The target is the peptide-methionine (S)-S-oxide reductase of Gregarina niphandrodes.

Target sequence: MINRVTLAGGCFWCHQEIFKNLRGVEECVVGYCGGVAGVVPTYETVDDTDHAEVVHIVYDDDLISLDQLFDAFFLVHDPTQLDRQGEDQGRQYRSAIFVHNAKDLQTAQDAIGRAKKLWEVEGAHIPRTVVTTVQLVPVSDFYRAEDYHQNFAVKNPKNEYCKRVVNEKVRDARKLLRDLMKPTSAPVPNRPELPAAESSESKQLPCN

Starting nanobody, numbered sequentially along the chain: EVQLVESGGGLVQAGGSLRLSCVASGISSGLYFMAWYRQPPGNERDWVATINRFSTYYADSVKGRFTVSRDNAKNTLYLQMNSLEPEDTATYYCWDRLTDIWGQGTLVTVSS

Predicted starting complex, target first:
């Protein structure tokens, strides 16, 4: 059965490259979600509209479970960083799960429980807790990002942020997620039929 | 199955240094969620340091003196221990948090 989930875990270029290559993921599209209702975000305005950078995932639950997608999500970003991810500061880089079906709320909470066992450091002077939020939202709250953001890491291998941050994260994630990866000959579709943000008004600048 | 073997422990004078190694076998995904713990004689295991994919964390008692690192090409986790004090005397264990496997430990003794 085909299902959808939307995940925020920092710069969406990294997450697109990781999730598009998982088995059962039919589409993986970068965009924005979780902001002011009815306000259409762009890359330039996303911080002002309170949207997160996200990947929208269309998956076949016969080939990969939602629990497996959430476990992958928590392996590939640090869910203990409030309103940031590494060098990327701001609410657009927050850790968040947006589910599109009410039955998926419990699955998300269970996954957060597992992530706490992996990420929370006991006895540390600075308490580290999983700050990931979970929301049930309609699919229409996801806005597809501008076309130049789609598959950005592949299109721009010499970009300094991609060389320094994206490529390392993707390489490490592929090792961690090896049992969930597609066979090497099958690329992930990356152009879903979804509402999209207006791309013609965006500046050309990427996350860096 | 994952197996973890610590080494590099021994007798050292206060103020000295040691580097512990934790060599992993059977790991296919890398050493991305690891920790060091220590058990002083007659006491419970205490947390020392944690290394995840992105960050390192240290107990206050070792901060600035100890450094955790990994070499995924060698499947080895390291704990560099500097400015050792007698209270650092313990059996040191590495722990793979992802698989919940512990090593057998290596004894560090710091003399006055």
């Amino acid at each position: 059965m085909i299902n959808r989930v939307t995940l925020a875990g920092g710069c969406f270029w990294c997450h697109q490259e990781i999730f598009k290559n998982l088995r059962g993921v039919e589409e993986c599209v970068v965009g924005y979600c979780g902001g002011v209702a009815g306000v259409v975000p762009t890359y330039e305005t996303v911080d002002d509209t309170d949207h997160a950078e996200v990947v929208h995932i269309v998956y076949d639950d016969d080939l990969i479970s939602l629990d497996q997608l959430f476990d992958a999500f928590f392996l590939v970003h640090d869910p203990t960083q409030l309103d940031r991810q590494g060098e990327d500061q701001g609410r657009q880089y927050r850790s968040a799960i947006f589910v599109h079906n009410a039955k998926d709320l419990q699955t998300a909470q269970d996954a957060i429980g597992r992530a706490k066992k992996l990420w929370e450091v006991e006895g540390a002077h600075i308490p580290r807790t999983v700050v990931t939020t979970v929301q049930l939202v309609p699919v229409s709250d996801f806005y597809r990002a501008e076309d130049y953001h789609q598959n950005f890491a592949v299109k721009n291998p010499k970009n300094e942020y991609c060389k320094r941050v994206v490529n390392e994260k993707v390489r490490d994630a592929r090792k961690l997620l090896r049992d969930l990866m597609k066979p090497t000959s099958a690329p992930v579709p990356n152009r879903p039929e979804l509402p999209a943000a207006e791309s013609s008004e965006s500046k050309q600048l990427p996350c860096n | 199955e994952v197996q973890l073997v610590e080494s590099g422990g021994g007798l050292v004078q206060a103020g000295g240094s040691l580097r512990l190694s934790c060599v992993a076998s059977g790991i296919s995904s890398g050493l991305y969620f690891m920790a060091w713990y220590r058990q002083p004689p007659g006491n419970e295991r205490d947390w020392v340091a944690t290394i995840n994919r992105f960050s390192t964390y240290y107990a206050d008692s070792v901060k600035g003196r100890f450094t955790v690192s990994r070499d995924n090409a060698k499947n080895t986790l390291y704990l560099q221990m500097n400015s050792l004090e007698p209270e650092d005397t313990a059996t040191y264990y590495c722990w793979d948090r992802l698989t919940d496997i512990w090593g057998q430990g290596t004894l560090v003794t710091v003399s006055s």

All structures and effects described here were predicted by modelling, and none was tested in an experiment.

## Variant 1: S29R and F54L

Combining S29R in CDR1 with F54L in CDR2 was strongly disfavored by the calculation. In the parent, initially the starting nanobody, S29 lay against target L176 and F54 against target H77, D78 and W119. The variant could not be placed reliably on the target, and the two mutations' effects could not be separated.

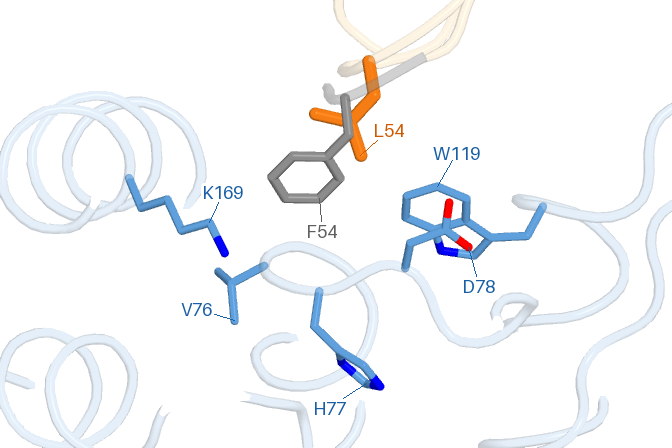
F54L beside target H77, D78 and W119, with the old side chain in gray, the new one in orange and target residues in blue. These views use one predicted model apiece and draw its polar contacts as dashes; the text goes by what most predictions agree on, which may be fewer bonds.

## Variant 2: L98V

The CDR3 mutation L98V was expected to reduce affinity. L98 had grazed target L75, L118 and L176, whereas the shorter valine reached only L75 and L118. Leucine may have helped cover this hydrophobic patch, although such light contacts were a thin explanation. The parent was kept.

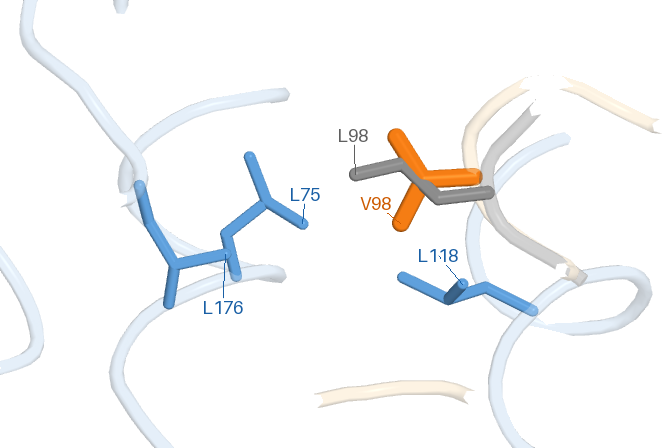
L98V with target L75, L118 and L176.

## Variant 3: F33V and R53Y

The calculation heavily disfavored F33V in CDR1 together with R53Y in CDR2, and gave no dependable complex. The parent's F33 nestled among target L75, L118 and W119, while R53 hydrogen-bonded to the target backbone at L75 and K169. Shrinking the hydrophobic side chain or removing the arginine could each have mattered. Neither mutation was retained.

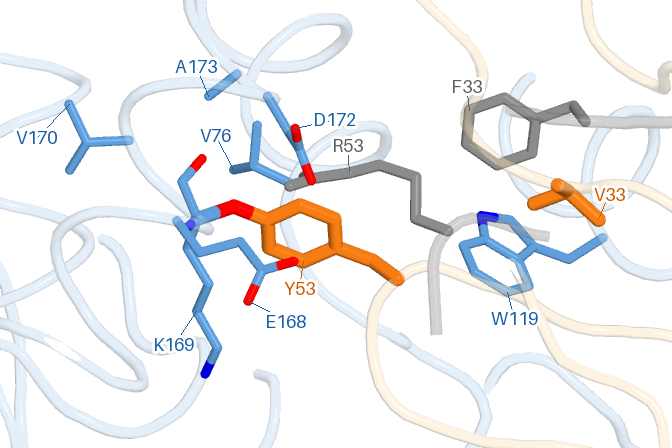
F33V and R53Y near target V76, W119, K169 and D172.

## Variant 4: F33M

On its own, F33M in CDR1 was expected to reduce affinity sharply, and the binding mode became uncertain. Methionine is hydrophobic and similar in size to phenylalanine, but it is flexible and has no ring. The patch formed by target L75, L118 and W119 therefore seemed to need a flat, rigid partner as well as a nonpolar one. F33 stayed.

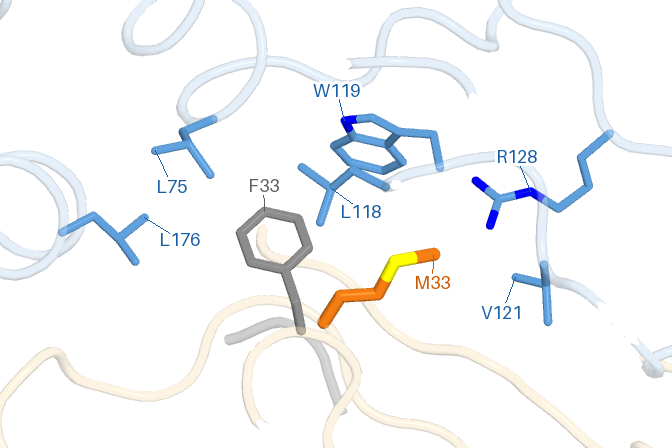
F33M with target L75, L118 and W119.

## Variant 5: S29Y

S29Y in CDR1 left predicted affinity about unchanged. Tyrosine rested against target L176, as serine had, and found no additional partner. The position evidently had room for a large side chain, but bulk alone brought no advantage, so the parent stood.

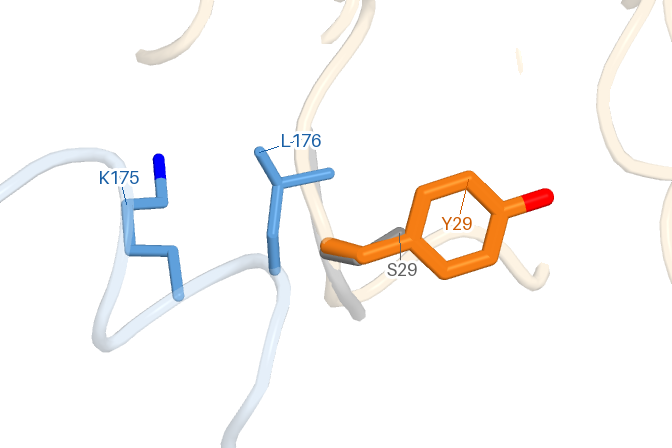
S29Y next to target K175 and L176.

## Variant 6: Y32K and R97W

Pairing Y32K in CDR1 with R97W in CDR3 was strongly disfavored by the calculation, which settled on no credible arrangement. In the parent, Y32 hydrogen-bonded to target D172 and leaned on L176, while R97 lay along target L118 and bonded to the backbone of E120. Lysine lacks the ring of Y32, and tryptophan lacks arginine's flexible polar reach. Either loss could have been responsible, and both mutations were dropped.

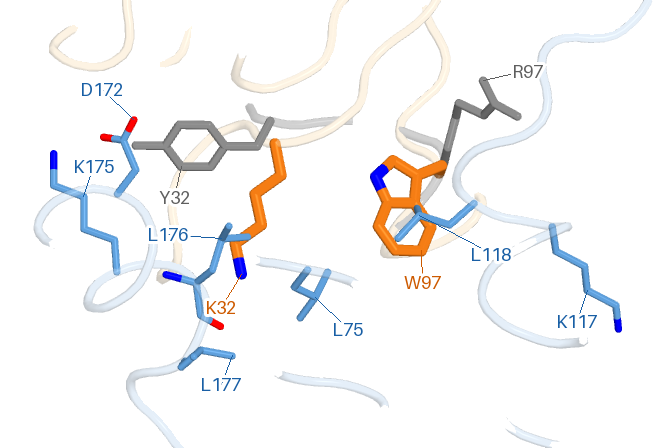
Y32K and R97W laid onto the parent's pose, near target L118, D172 and L176.

## Variant 7: Y32P and F33Y

A large loss of affinity was expected for the adjacent CDR1 mutations Y32P and F33Y, and no trustworthy complex emerged. Proline could not make the Y32 hydrogen bond to target D172 and may have bent the loop. Tyrosine at 33 would bring a hydroxyl toward the nonpolar side chains of target L75, L118 and W119. These possibilities remained unresolved, and the parent was kept.

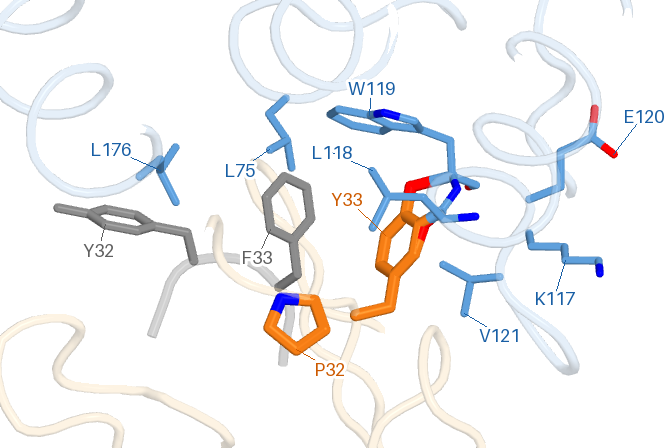
Y32P and F33Y near target L75, L118, W119 and L176.

## Variant 8: R97A

The single CDR3 mutation R97A was heavily disfavored by the calculation, leaving the nanobody without a well-defined position. Alanine's methyl group could neither hydrogen-bond to the backbone of target E120 nor cover much of L118, as arginine had. This suggested that the interface depended on the polar contact, the packing or both. R97 remained.

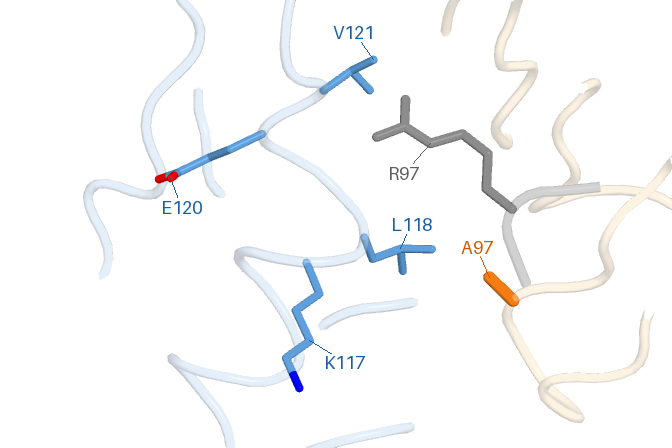
R97A with target K117, L118, E120 and V121.

## Variant 9: Y57H

The calculation was essentially indifferent to Y57H in CDR2. Tyrosine had lain against target V121 and R128. Histidine gave up V121 but stayed against R128 and formed a hydrogen bond with it. The polar gain may have balanced the lost packing, and the parent did not change.

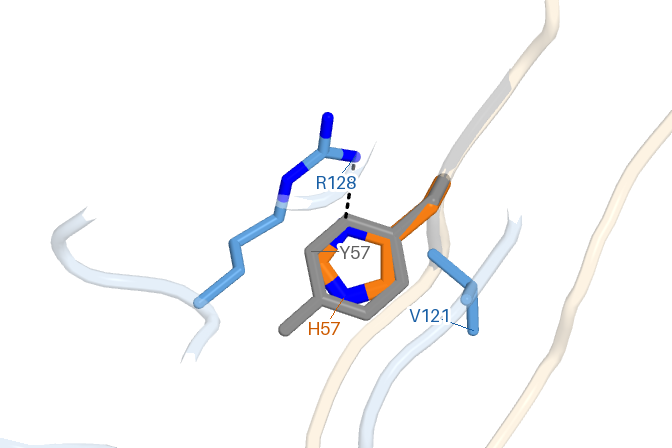
Y57H with target V121 and R128, the parent laid onto the variant's pose.

## Variant 10: F54L

Made alone, F54L in CDR2 was expected to reduce affinity. Phenylalanine had spanned target H77, D78 and W119, but leucine kept only D78. Elsewhere, binder S29 lost target L176 and binder R53 lost its bond to the L75 backbone, while framework Y37 gained a hydrogen bond to target E122.

The ring probably helped seat the nanobody by bridging the target's histidine and tryptophan, and F54 was retained. The penalty was smaller than in variant 1, suggesting that S29R had added to it there.

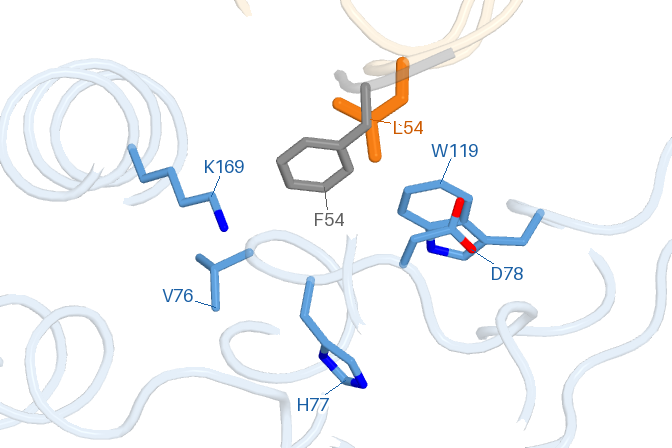
F54L with target V76, H77, D78 and W119.

## Variant 11: S28K

With S28K in CDR1, predicted affinity stayed much the same. Serine and lysine both merely brushed target K175 and R178. A positive charge near these basic residues might have been costly, but a flexible lysine at the rim can probably turn toward solvent. The mutation was not adopted.

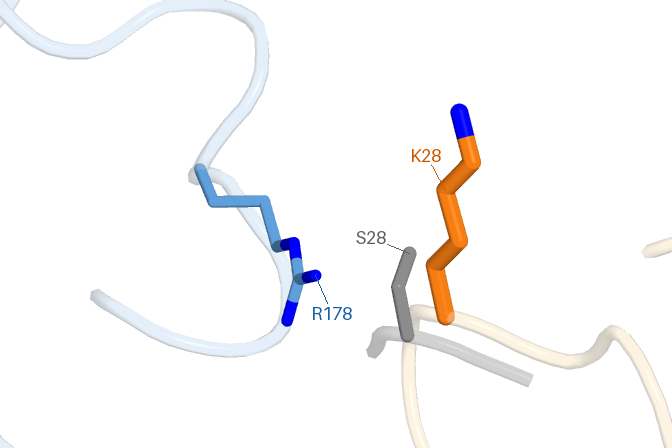
S28K near target R178.

## Variant 12: Y57D

Y57D in CDR2 was favored by the calculation. Aspartate replaced the ring's contacts with target V121 and R128 by a salt bridge to R128. Nearby binder S55 also gained a hydrogen bond to that arginine, although binder S29 slipped away from target L176. Since histidine's hydrogen bond had only matched tyrosine, the negative charge was the likely advantage. This variant became the parent.

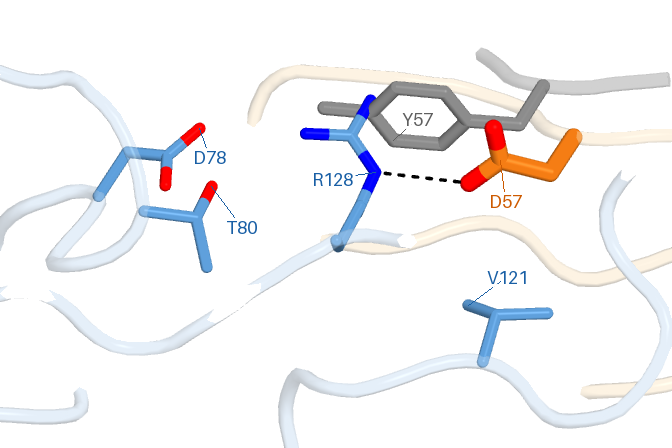
Y57D with target V121 and R128.

## Variant 13: Y32T and D57I

Together, Y32T in CDR1 and D57I in CDR2 were expected to reduce affinity. Threonine still touched target L176 but no longer reached D172, and isoleucine lay against target R128 without a salt bridge. Framework W47 also lost target G123, and binder R53 lost its bond to the L75 backbone. Each mutation removed a polar interaction with a charged residue, so both plausibly contributed. The Y57D parent was kept.

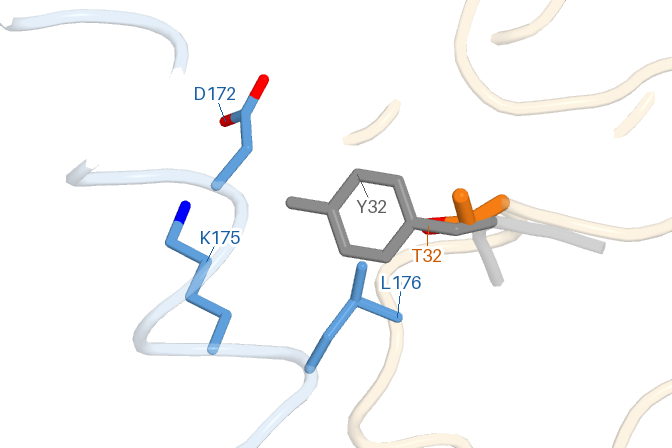
Y32T with target D172, K175 and L176.

## Variant 14: S28T and S29N

The calculation favored the CDR1 pair S28T and S29N. The parent's serines had only skimmed the target, S28 at R178 and S29 at K175 and L176. Now the backbone of T28 hydrogen-bonded to target R178. N29 lay against L176 and formed hydrogen bonds with R178 and the backbone of K175 and L176.

An amide both donates and accepts hydrogen bonds, which may suit this helical stretch of the target. Neither mutation was tried alone, so the gain belonged to the pair, and both were carried forward.

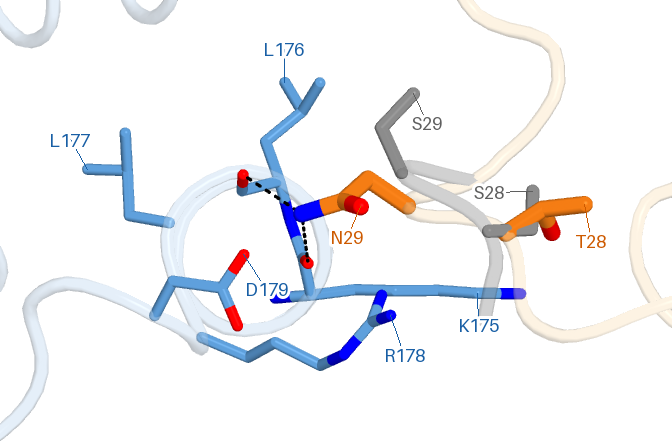
S28T and S29N with target K175, L176 and R178.

## Variant 15: R97P

R97P in CDR3 was expected to reduce affinity greatly, and its placement on the target was unreliable. In this parent, R97 lay along target L118 and hydrogen-bonded to the backbone of K117, L118 and E120. Proline cannot donate a hydrogen bond and may also have distorted CDR3. As with alanine, the result pointed to a need for a donor here, and the parent stood.

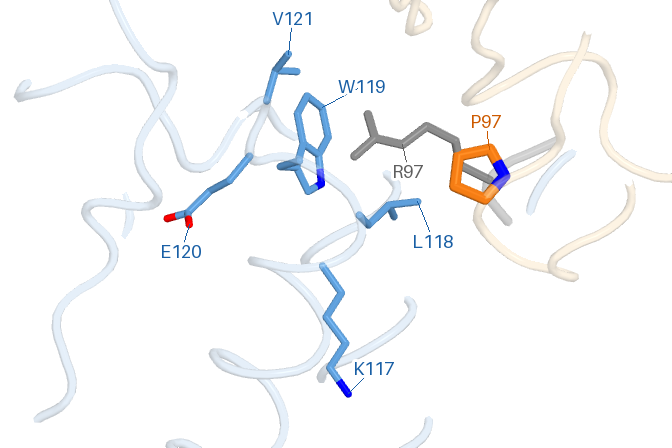
R97P laid onto the parent's pose, beside target K117, L118 and E120.

## Variant 16: R53P

R53P in CDR2 was expected to enhance affinity. Arginine's hydrogen bonds to the target backbone at L75 and K169 disappeared, and proline made only glancing contact with L176. Binder Y32 gained contact with target K175.

The contacts did not readily explain the gain. Proline may have stiffened the loop beside F54, or removed a positive charge from the vicinity of target K169. The variant took over as parent.

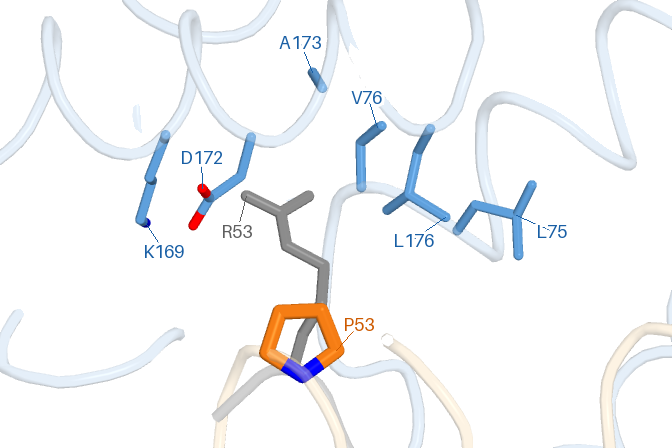
R53P near target L75, K169 and L176.

## Variant 17: N29Y and F33A

N29Y with F33A, both in CDR1, was strongly disfavored by the calculation, and no convincing complex was found. The parent's N29 touched target L176 and bonded to its backbone, while F33 contacted target L75, L118, W119 and L176. Tyrosine at 29 had been tolerated in an earlier parent and F33M had not, making the missing F33 ring the likelier cause. Losing the amide could also have counted. Neither mutation was kept.

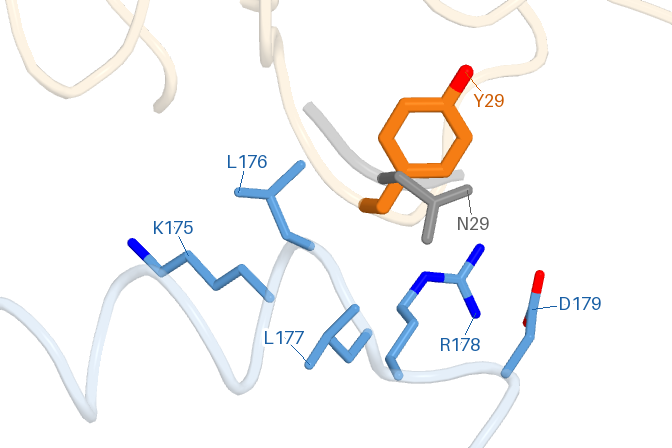
N29Y laid onto the parent's pose, near target K175, L176 and R178.

## Variant 18: R97N

R97N in CDR3 was favored by the calculation. Asparagine gave up arginine's bonds to the backbone of target K117 and E120, but still lay against L118 and bonded to its backbone. Framework Y37 gained a hydrogen bond to the target E122 backbone, framework W47 traded target V121 for I126, and binder D57 also reached I126.

Unlike alanine and proline, asparagine preserved a side-chain donor, so positive charge was apparently dispensable. Its shorter length may have let the nanobody settle better against the target's loop. The mutation was kept.

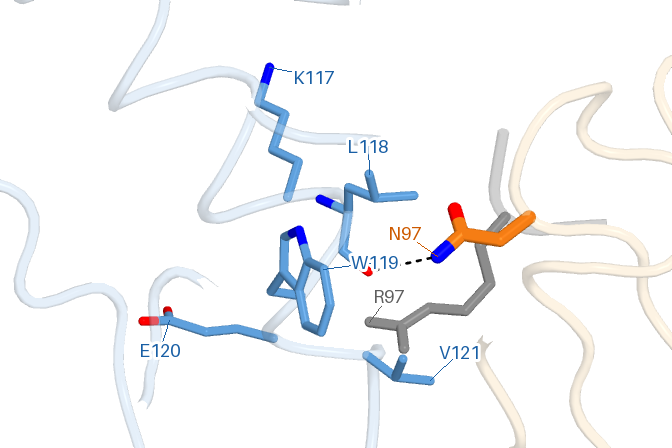
R97N with target K117, L118 and E120.

## The resulting design

Variant 18 was the best overall, carrying S28T, S29N, R53P, Y57D and R97N. Its predicted affinity was far higher than that of the starting nanobody, and its interface was modelled with confidence.

Final sequence: EVQLVESGGGLVQAGGSLRLSCVASGITNGLYFMAWYRQPPGNERDWVATINPFSTDYADSVKGRFTVSRDNAKNTLYLQMNSLEPEDTATYYCWDNLTDIWGQGTLVTVSS

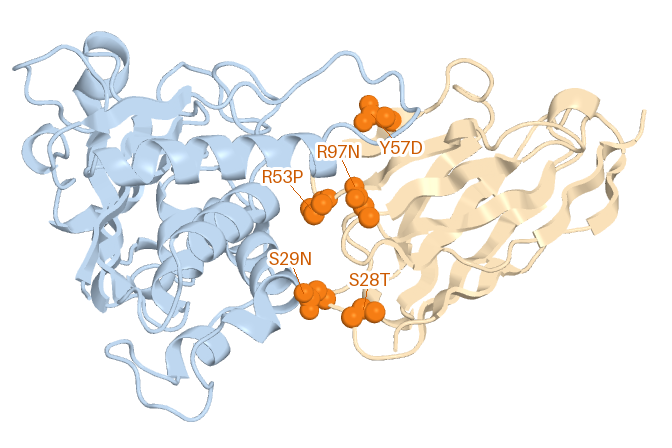
The final complex, with the target in pale blue, the binder in pale orange and side chains that differ from the start as orange spheres.

## What the predictions favored at this target

The predictions favored phenylalanine at two central binder positions: F33 against target L75, L118, W119 and L176, and F54 against target V76, H77, D78 and W119. Binder N52 also contacted W119, and leucine was preferred to valine at 98. Y32 joined a hydrogen bond to target D172 with packing along K175 and L176, although it was never mutated alone.

Around this core, the calculation favored short polar side chains with specific partners: aspartate at 57 for target R128, asparagine at 97 for the L118 backbone, and the T28 and N29 pair for L176 and R178. Proline was preferred to arginine at 53, for uncertain reasons. Framework Y37 and W47, neither of them varied, met the target loop from E122 to I126.

The changes to avoid, by these predictions, were removing the ring at 33 or 54 and placing a side chain that cannot hydrogen-bond at 97. Larger side chains at the rim, lysine at 28 or tyrosine at 29, offered no predicted benefit.